# Side-chain changes in a minibinder against an alphaproteobacterial endonuclease

The surface covered on this endonuclease from Alphaproteobacteria took in a strand, the N-terminal tail, and nearby helices and loops, mixing hydrophobic patches with charged side chains. Across it lay a 78-residue minibinder with three helices. Every structure and outcome here was computed, and nothing rests on a binding measurement.

Target sequence: MRTFEPTVYILASRYRGALYTGVTSDLLARIHQHRCGTFDGYAKRRGIESLVWFERHDDIEIAIRREKTIKRWSRQWKFNTIEASNREWRDLAVDLGFSPL

Starting binder: MSEKKKKLEELLKKLYIKLVKKISGKSFSPKLIKKEAKFFIKNMMDPENLKKYLKRARFYYKDDKEILELIEKIEKLQ

Backbone model:
């Protein structure tokens, strides 16, 4: 049974604030690492902790290419993408079972 | 496991599946959703966490009748 799913995700510091784009094979573990500062402490030190968007993929190579593409997007394209599914910029980690920040 | 606890877990799993579909726009493999639902359910077994989550979910999903119906069933079980 497969227990991992490649995922591209975006963290934000606040509504339309600073953004961090990443890719992972295990979103739950990665969110935990970001909140603890054990993966990329720069994001945590800058307050970029809220999971505002994610996209699941079948293939890790596709997910990595998608992450690189999204990293090149303008801030406005990232805003439009986030707001298409998450207009209020809610921390989606809570809907995955995490405590509120 | 009591029948009440079993029913709560069933309702929480149904809620999680609808939440993921709404957030991502897609449902993925039941096997992957099952693993994530277990994490969600485990954390929602704490009554304080569940109460806080349902209050917030009612606010953010107020236009989704199916989600609201599941929340109501869960609250009645409490």
């Amino acid at each position: 049974m497969r227990t991992f799913e490649p995922t591209v995700y975006i963290l934000a510091s606040r509504y339309r604030g600073a953004l961090y784009t990443g890719v992972t094979s295990d979103l739950l573990a990665r969110i935990h690492q970001h909140r603890c500062g054990t993966f990329d402490g720069y994001a945590k030190r800058r307050g970029i902790e809220s999971l505002v968007w994610f996209e699941r993929h079948d293939d890790i190579e596709i997910a990595i290419r998608r992450e690189k593409t999204i990293k090149r997007w303008s801030r406005q394209w990232k805003f439009n993408t986030i707001e298409a599914s998450n207009r209020e910029w809610r921390d989606l980690a809570v809907d995955l079972g995490f405590s509120p920040l | 496991m009591s029948e009440k606890k079993k029913k709560l877990e069933e309702l929480l799993k149904k809620l999680y599946i609808k939440l993921v579909k709404k957030i991502s726009g897609k449902s993925f493999s039941p096997k992957l959703i099952k693993k994530e639902a277990k994490f969600f359910i485990k954390n929602m077994m704490d009554p304080e966490n569940l109460k806080k989550y349902l209050k917030r979910a009612r606010f953010y999903y107020k236009d989704d009748k199916e989600i609201l119906e599941l929340i109501e069933k869960i609250e009645k079980l409490q």

Each mutant was made from, and compared with, the best design so far, called the incumbent. All mutations were in the binder.

## F28I

With F28I, computed binding went up. In the loop after helix 1, the phenylalanine had rested against target E5 and R56, whereas isoleucine made no lasting contact. Lost contacts do not explain a gain, though the ring may have fitted poorly between those charged residues. The mutant became the incumbent.

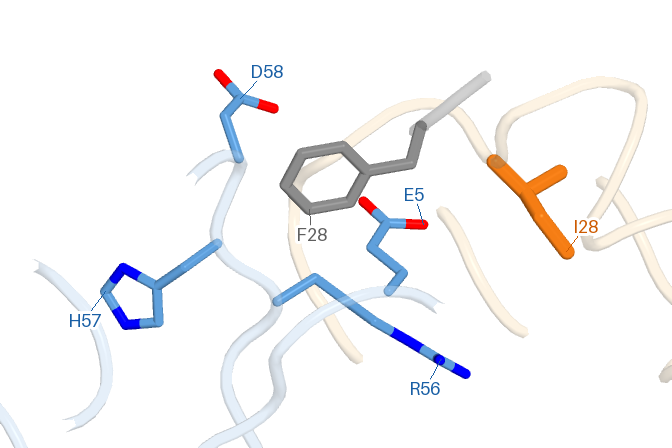
F28I near target E5, R56, H57 and D58, with the old side chain gray, the new one orange and target residues blue. Only one of the repeated predictions is pictured each time, with dashes for its possible hydrogen bonds; some don't hold up in repeat predictions, and the text doesn't count them.

## Y61N

The Y61N mutant was predicted to bind more weakly. From helix 3, tyrosine had hydrogen-bonded to target R90 and D95 and leaned on D95. Asparagine, probably too short to reach, kept none of this, and binder Y53 also lost its hydrogen bond to target D95. The incumbent stayed.

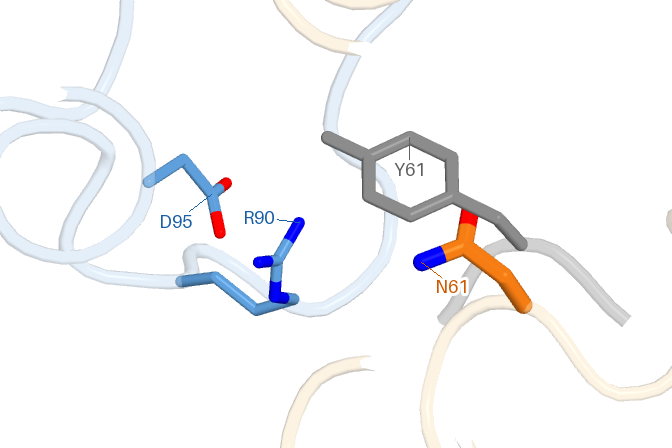
Y61N beside target R90 and D95.

## Y61F

Computed binding also went down with Y61F, which was dropped. Phenylalanine lay against target R90 but, lacking the hydroxyl, could not hydrogen-bond to R90 or D95. Binder I23 lost contact with target D95 too. A ring alone seemed a poor match for this charged spot.

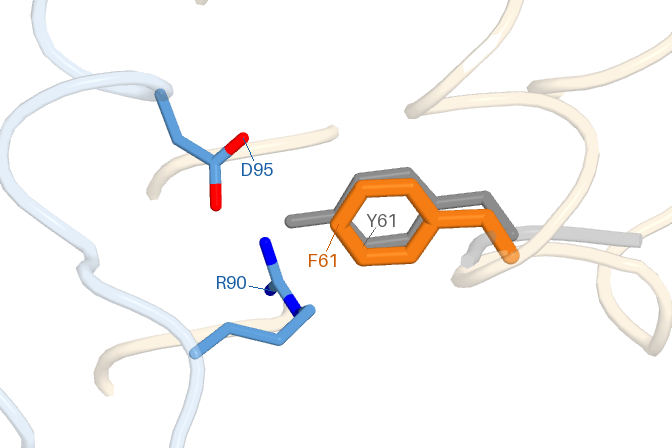
Y61F with target R90 and D95.

## I33S

I33S sent computed binding up sharply. Neither side chain at this loop position touched the target consistently. Elsewhere, binder Y53 gained a hydrogen bond to the backbone of target D95 and left target V94, binder K26 lost its salt bridge to target D58, and binder F39 left target L96.

These shifts do not readily explain so large a gain. Serine often caps the start of a helix and may have stabilized helix 2, but that is an inference. The incumbent now carried F28I and I33S.

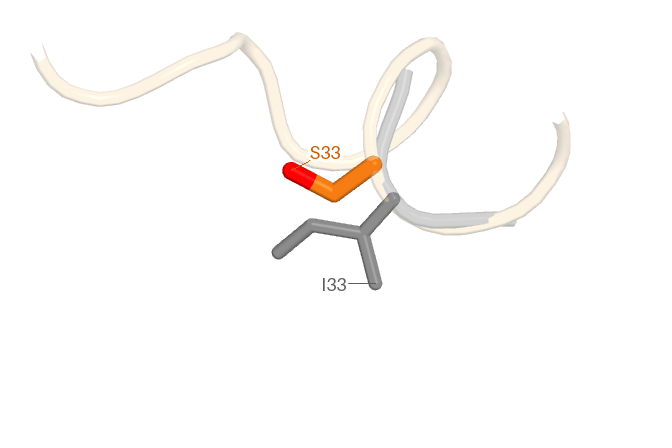
I33S, with no target residue close enough to draw.

## E36D

E36D was predicted to bind far more weakly and was discarded. On helix 2, glutamate had contacted target L28 and formed a salt bridge with target R56. Aspartate kept these interactions, but its shorter side chain put a negative charge close to target E5 and D26. Repulsion probably made this conservative swap costly.

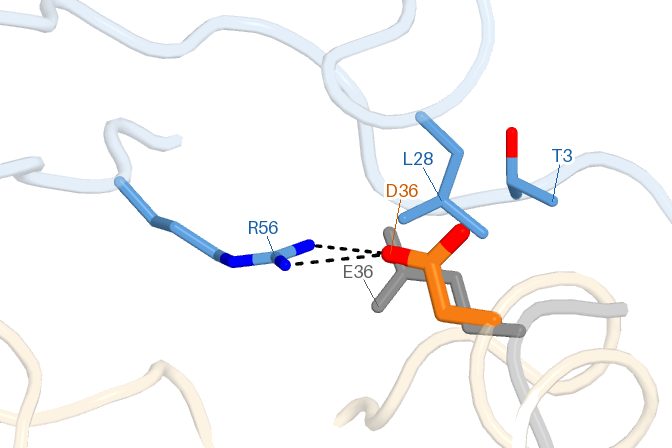
E36D among target T3, L28 and R56.

## Y60Q

Computed binding fell steeply with Y60Q. The helix 3 tyrosine had lain against target E88 and R90. Glutamine still touched R90 and added a hydrogen bond to it, but lost E88. A broad ring across these long side chains was apparently worth more than the new bond, and tyrosine stayed.

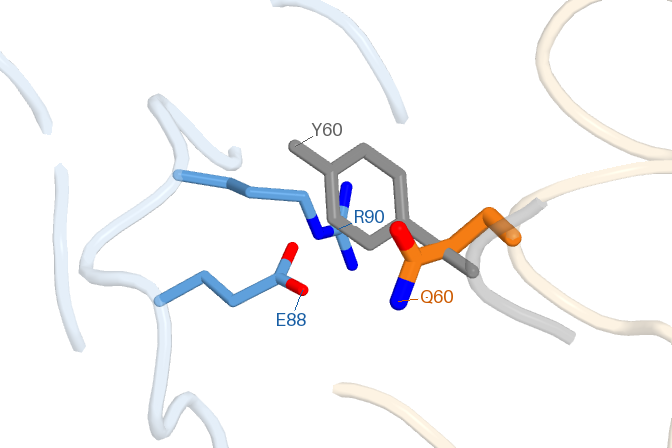
Y60Q next to target E88 and R90.

## F40R and Y60P

Together, F40R and Y60P drove computed binding far down, and neither was kept. Binder F40, on helix 2, had grazed target D95, L96 and G97, while binder Y60 had covered target E88 and R90. The mutant could not be placed reliably on the target. Arginine adds charge and proline tends to disrupt helices, but this pairing could not separate their effects.

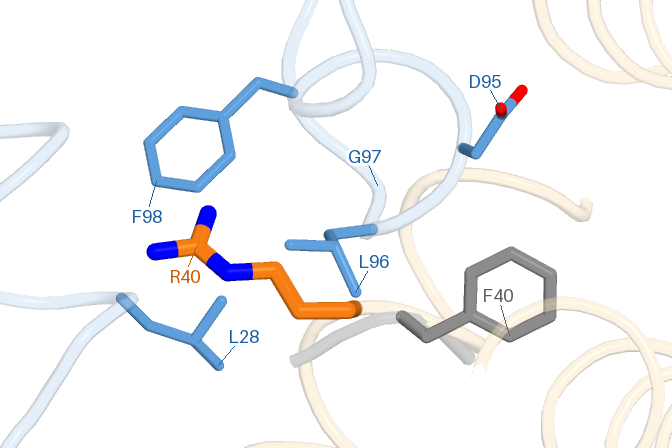
F40R with target L28, D95, L96, G97 and F98.

## K31H and F40Y

The mutant combining K31H and F40Y was predicted to bind much more weakly and was set aside. In the binder's loop, histidine lost the lysine's faint contact with target T3. Tyrosine at position 40 brushed target D95, L96 and G97 just as phenylalanine had. Such small changes neither explained the loss nor showed which mutation caused it.

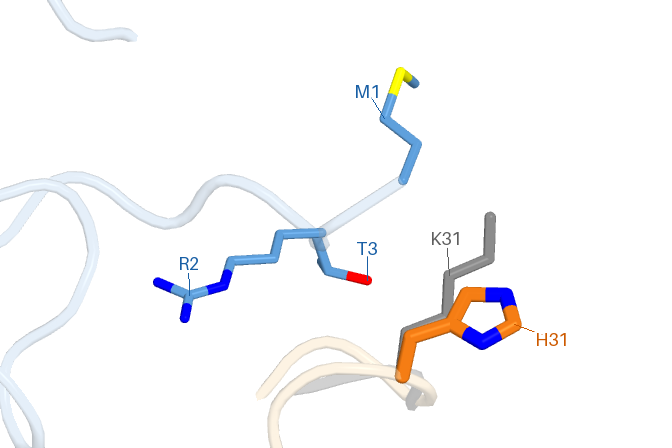
K31H near target M1, R2 and T3.

## S27K and Y60Q

Pairing S27K with Y60Q lowered computed binding greatly, so the incumbent stood. The new loop lysine skimmed target E5, where serine had made no regular contact, and glutamine again hydrogen-bonded to target R90 while losing E88. Binder K26 regained its salt bridge to target D58, but binder Y61 lost its hydrogen bond to target R90. Y60Q alone had been very costly, and S27K did not rescue it.

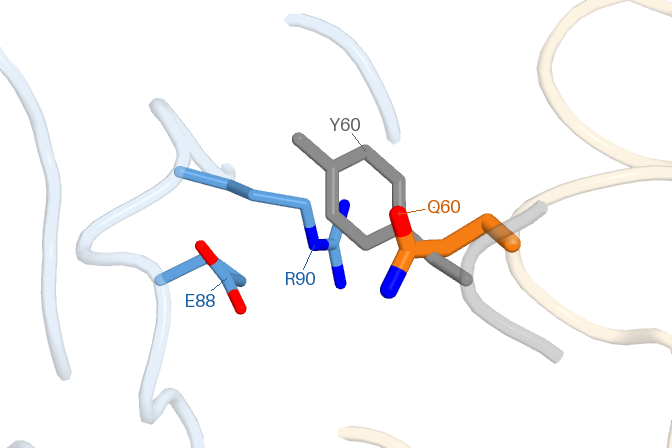
Y60Q from the double mutant, beside target E88 and R90.

## F40R

On its own, F40R was predicted to bind far more weakly and was rejected. Phenylalanine had only lightly touched target D95, L96 and G97, yet arginine left no trustworthy model of the complex. The ring may have supported the binder's own packing, or a charge may have been unwelcome beside target L96.

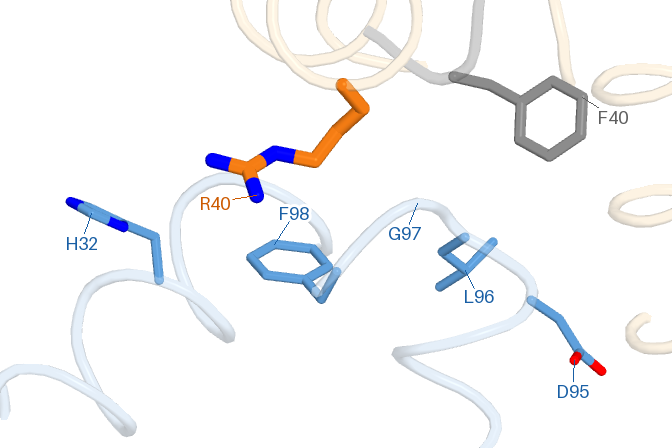
F40R near target H32, D95, L96, G97 and F98.

## K35E

Computed binding went down with K35E, and lysine was retained. The charge reversal on helix 2 replaced a salt bridge to target D26 with simple packing against target R2. Either the missing bridge or the new negative charge in an acidic neighbourhood could have been responsible.

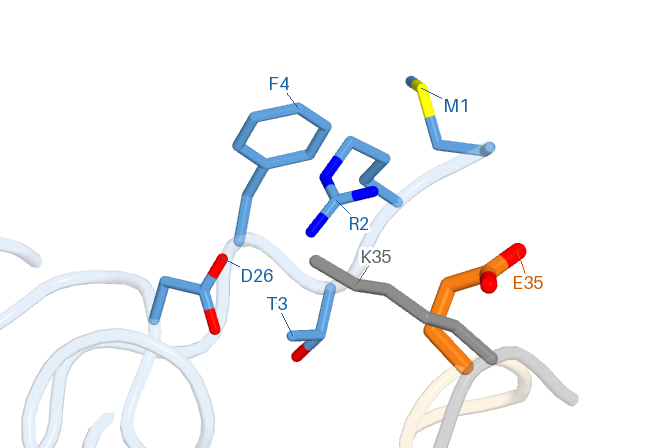
K35E with target D26 and the N-terminal residues M1 to F4.

## L32H

L32H brought a large drop in computed binding and was not kept. The loop leucine had sat against target T3 and E5, and histidine sat against F4 and E5 instead. Binder F39 gained contact with target L96, and binder F40 with target D95 and L96, but binder Y53 lost its hydrogen bond to the target D95 backbone. The more polar ring may have shifted how the whole binder sat.

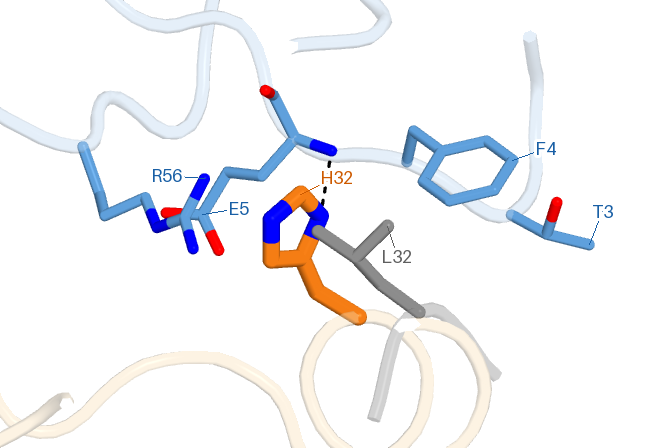
L32H among target T3, F4, E5 and R56.

## Y61Q

Y61Q left computed binding about level, and the incumbent kept its tyrosine. Glutamine gave up the hydrogen bonds to target R90 and D95 and only grazed R90, so losing those bonds cannot alone explain Y61N and Y61F. Perhaps this site suited a side chain with both length and a polar tip, though the contacts did not settle that.

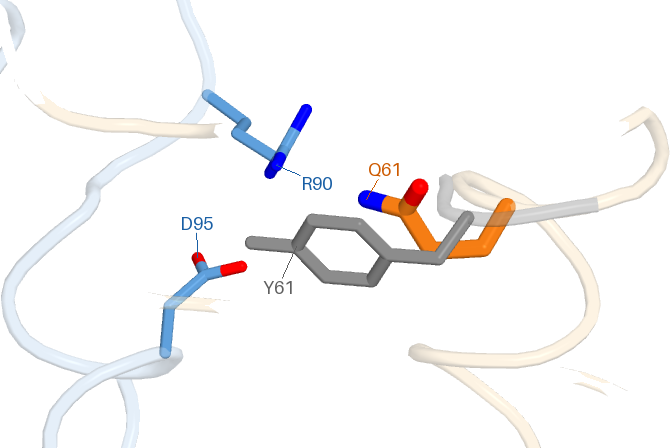
Y61Q alongside target R90 and D95.

## L19I and S24D

With L19I and S24D, the binder was predicted to bind more tightly. Position 19, on helix 1, still brushed target D95, and position 24, in the loop, still rested on target F54. Binder K34 gained contact with target M1, but the contacts offered little else by way of explanation. Neither mutation could be credited alone, and both entered the incumbent.

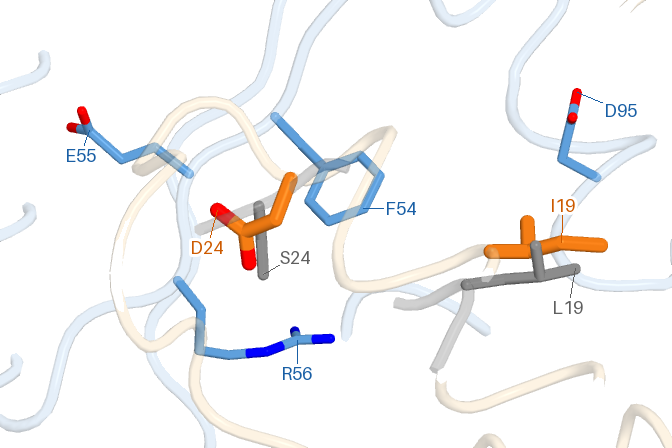
S24D and L19I with target F54, E55, R56 and D95.

## K35N

Computed binding was essentially unchanged by K35N, which was not adopted. Asparagine lost the salt bridge to target D26 and lightly touched target R2 and L28, while binder K34 left target M1. The bridge therefore looked dispensable, suggesting that K35E had suffered mainly from its added negative charge.

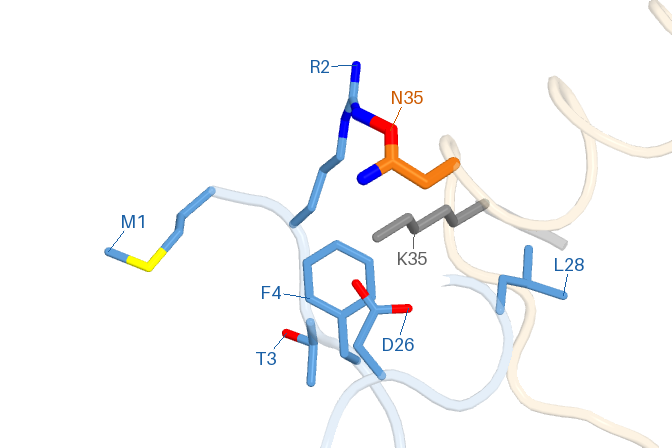
K35N near target M1 to F4, D26 and L28.

## K31E and F40W

K31E with F40W was predicted to bind far more weakly, and both were dropped. In this incumbent, binder K31 lay against target R56 and formed a salt bridge with target D58, while binder F40 skimmed target D95, L96 and G97. The mutant's placement was too uncertain to read contacts from. Repulsion from D58 and tryptophan's bulk were both plausible causes.

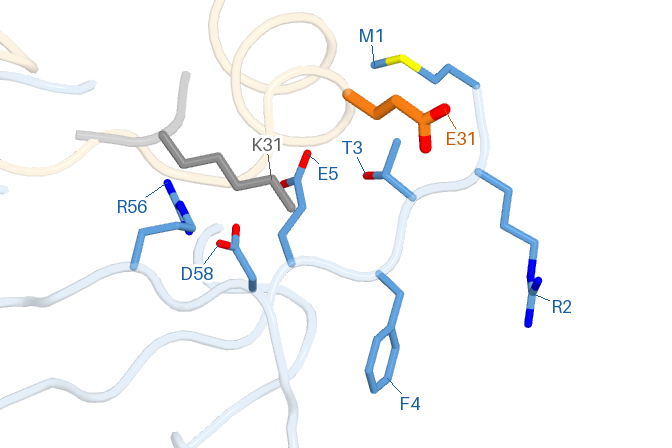
K31E, laid onto the earlier design's pose, with target M1 to E5, R56 and D58.

## The final design and what the target wants

The best design carried L19I, S24D, F28I and I33S, and was predicted to bind far more tightly than the start, with a confidently modelled interface.

Final binder: MSEKKKKLEELLKKLYIKIVKKIDGKSISPKLSKKEAKFFIKNMMDPENLKKYLKRARFYYKDDKEILELIEKIEKLQ

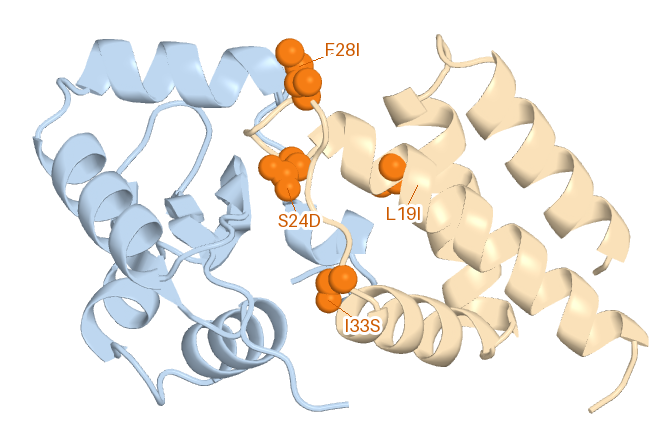
The final complex, with the target pale blue, the binder pale orange and side chains that differ from the start as orange spheres.

In this model, binder I23 and D24 covered target F54, and binder G25 made a backbone-to-backbone hydrogen bond with it. Binder S33 now hydrogen-bonded to target E5. Binder Y16 met target L96, and binder F39 met target L28, G97 and F98. The binder's Y53, R56 and Y61 gathered around target D95. Most of these positions were never varied, so their preferences remained untested.

The predictions favored tyrosine at binder position 60, across target E88 and R90, and glutamate at binder position 36, reaching target R56. They also favored phenylalanine at binder position 40, despite its light contacts, and tyrosine or glutamine at 61. In the binder's loop they preferred isoleucine at 28, leucine at 32 and a small, polar serine at 33. Binder position 35 accepted lysine or neutral asparagine, and I19 and D24 were supported only as a pair.

The changes to avoid, by the same predictions, were bringing binder acids toward the target's acidic E5 and D26, putting arginine at binder position 40 or histidine at 32, trading the ring at 60 for glutamine, and using asparagine or phenylalanine at 61.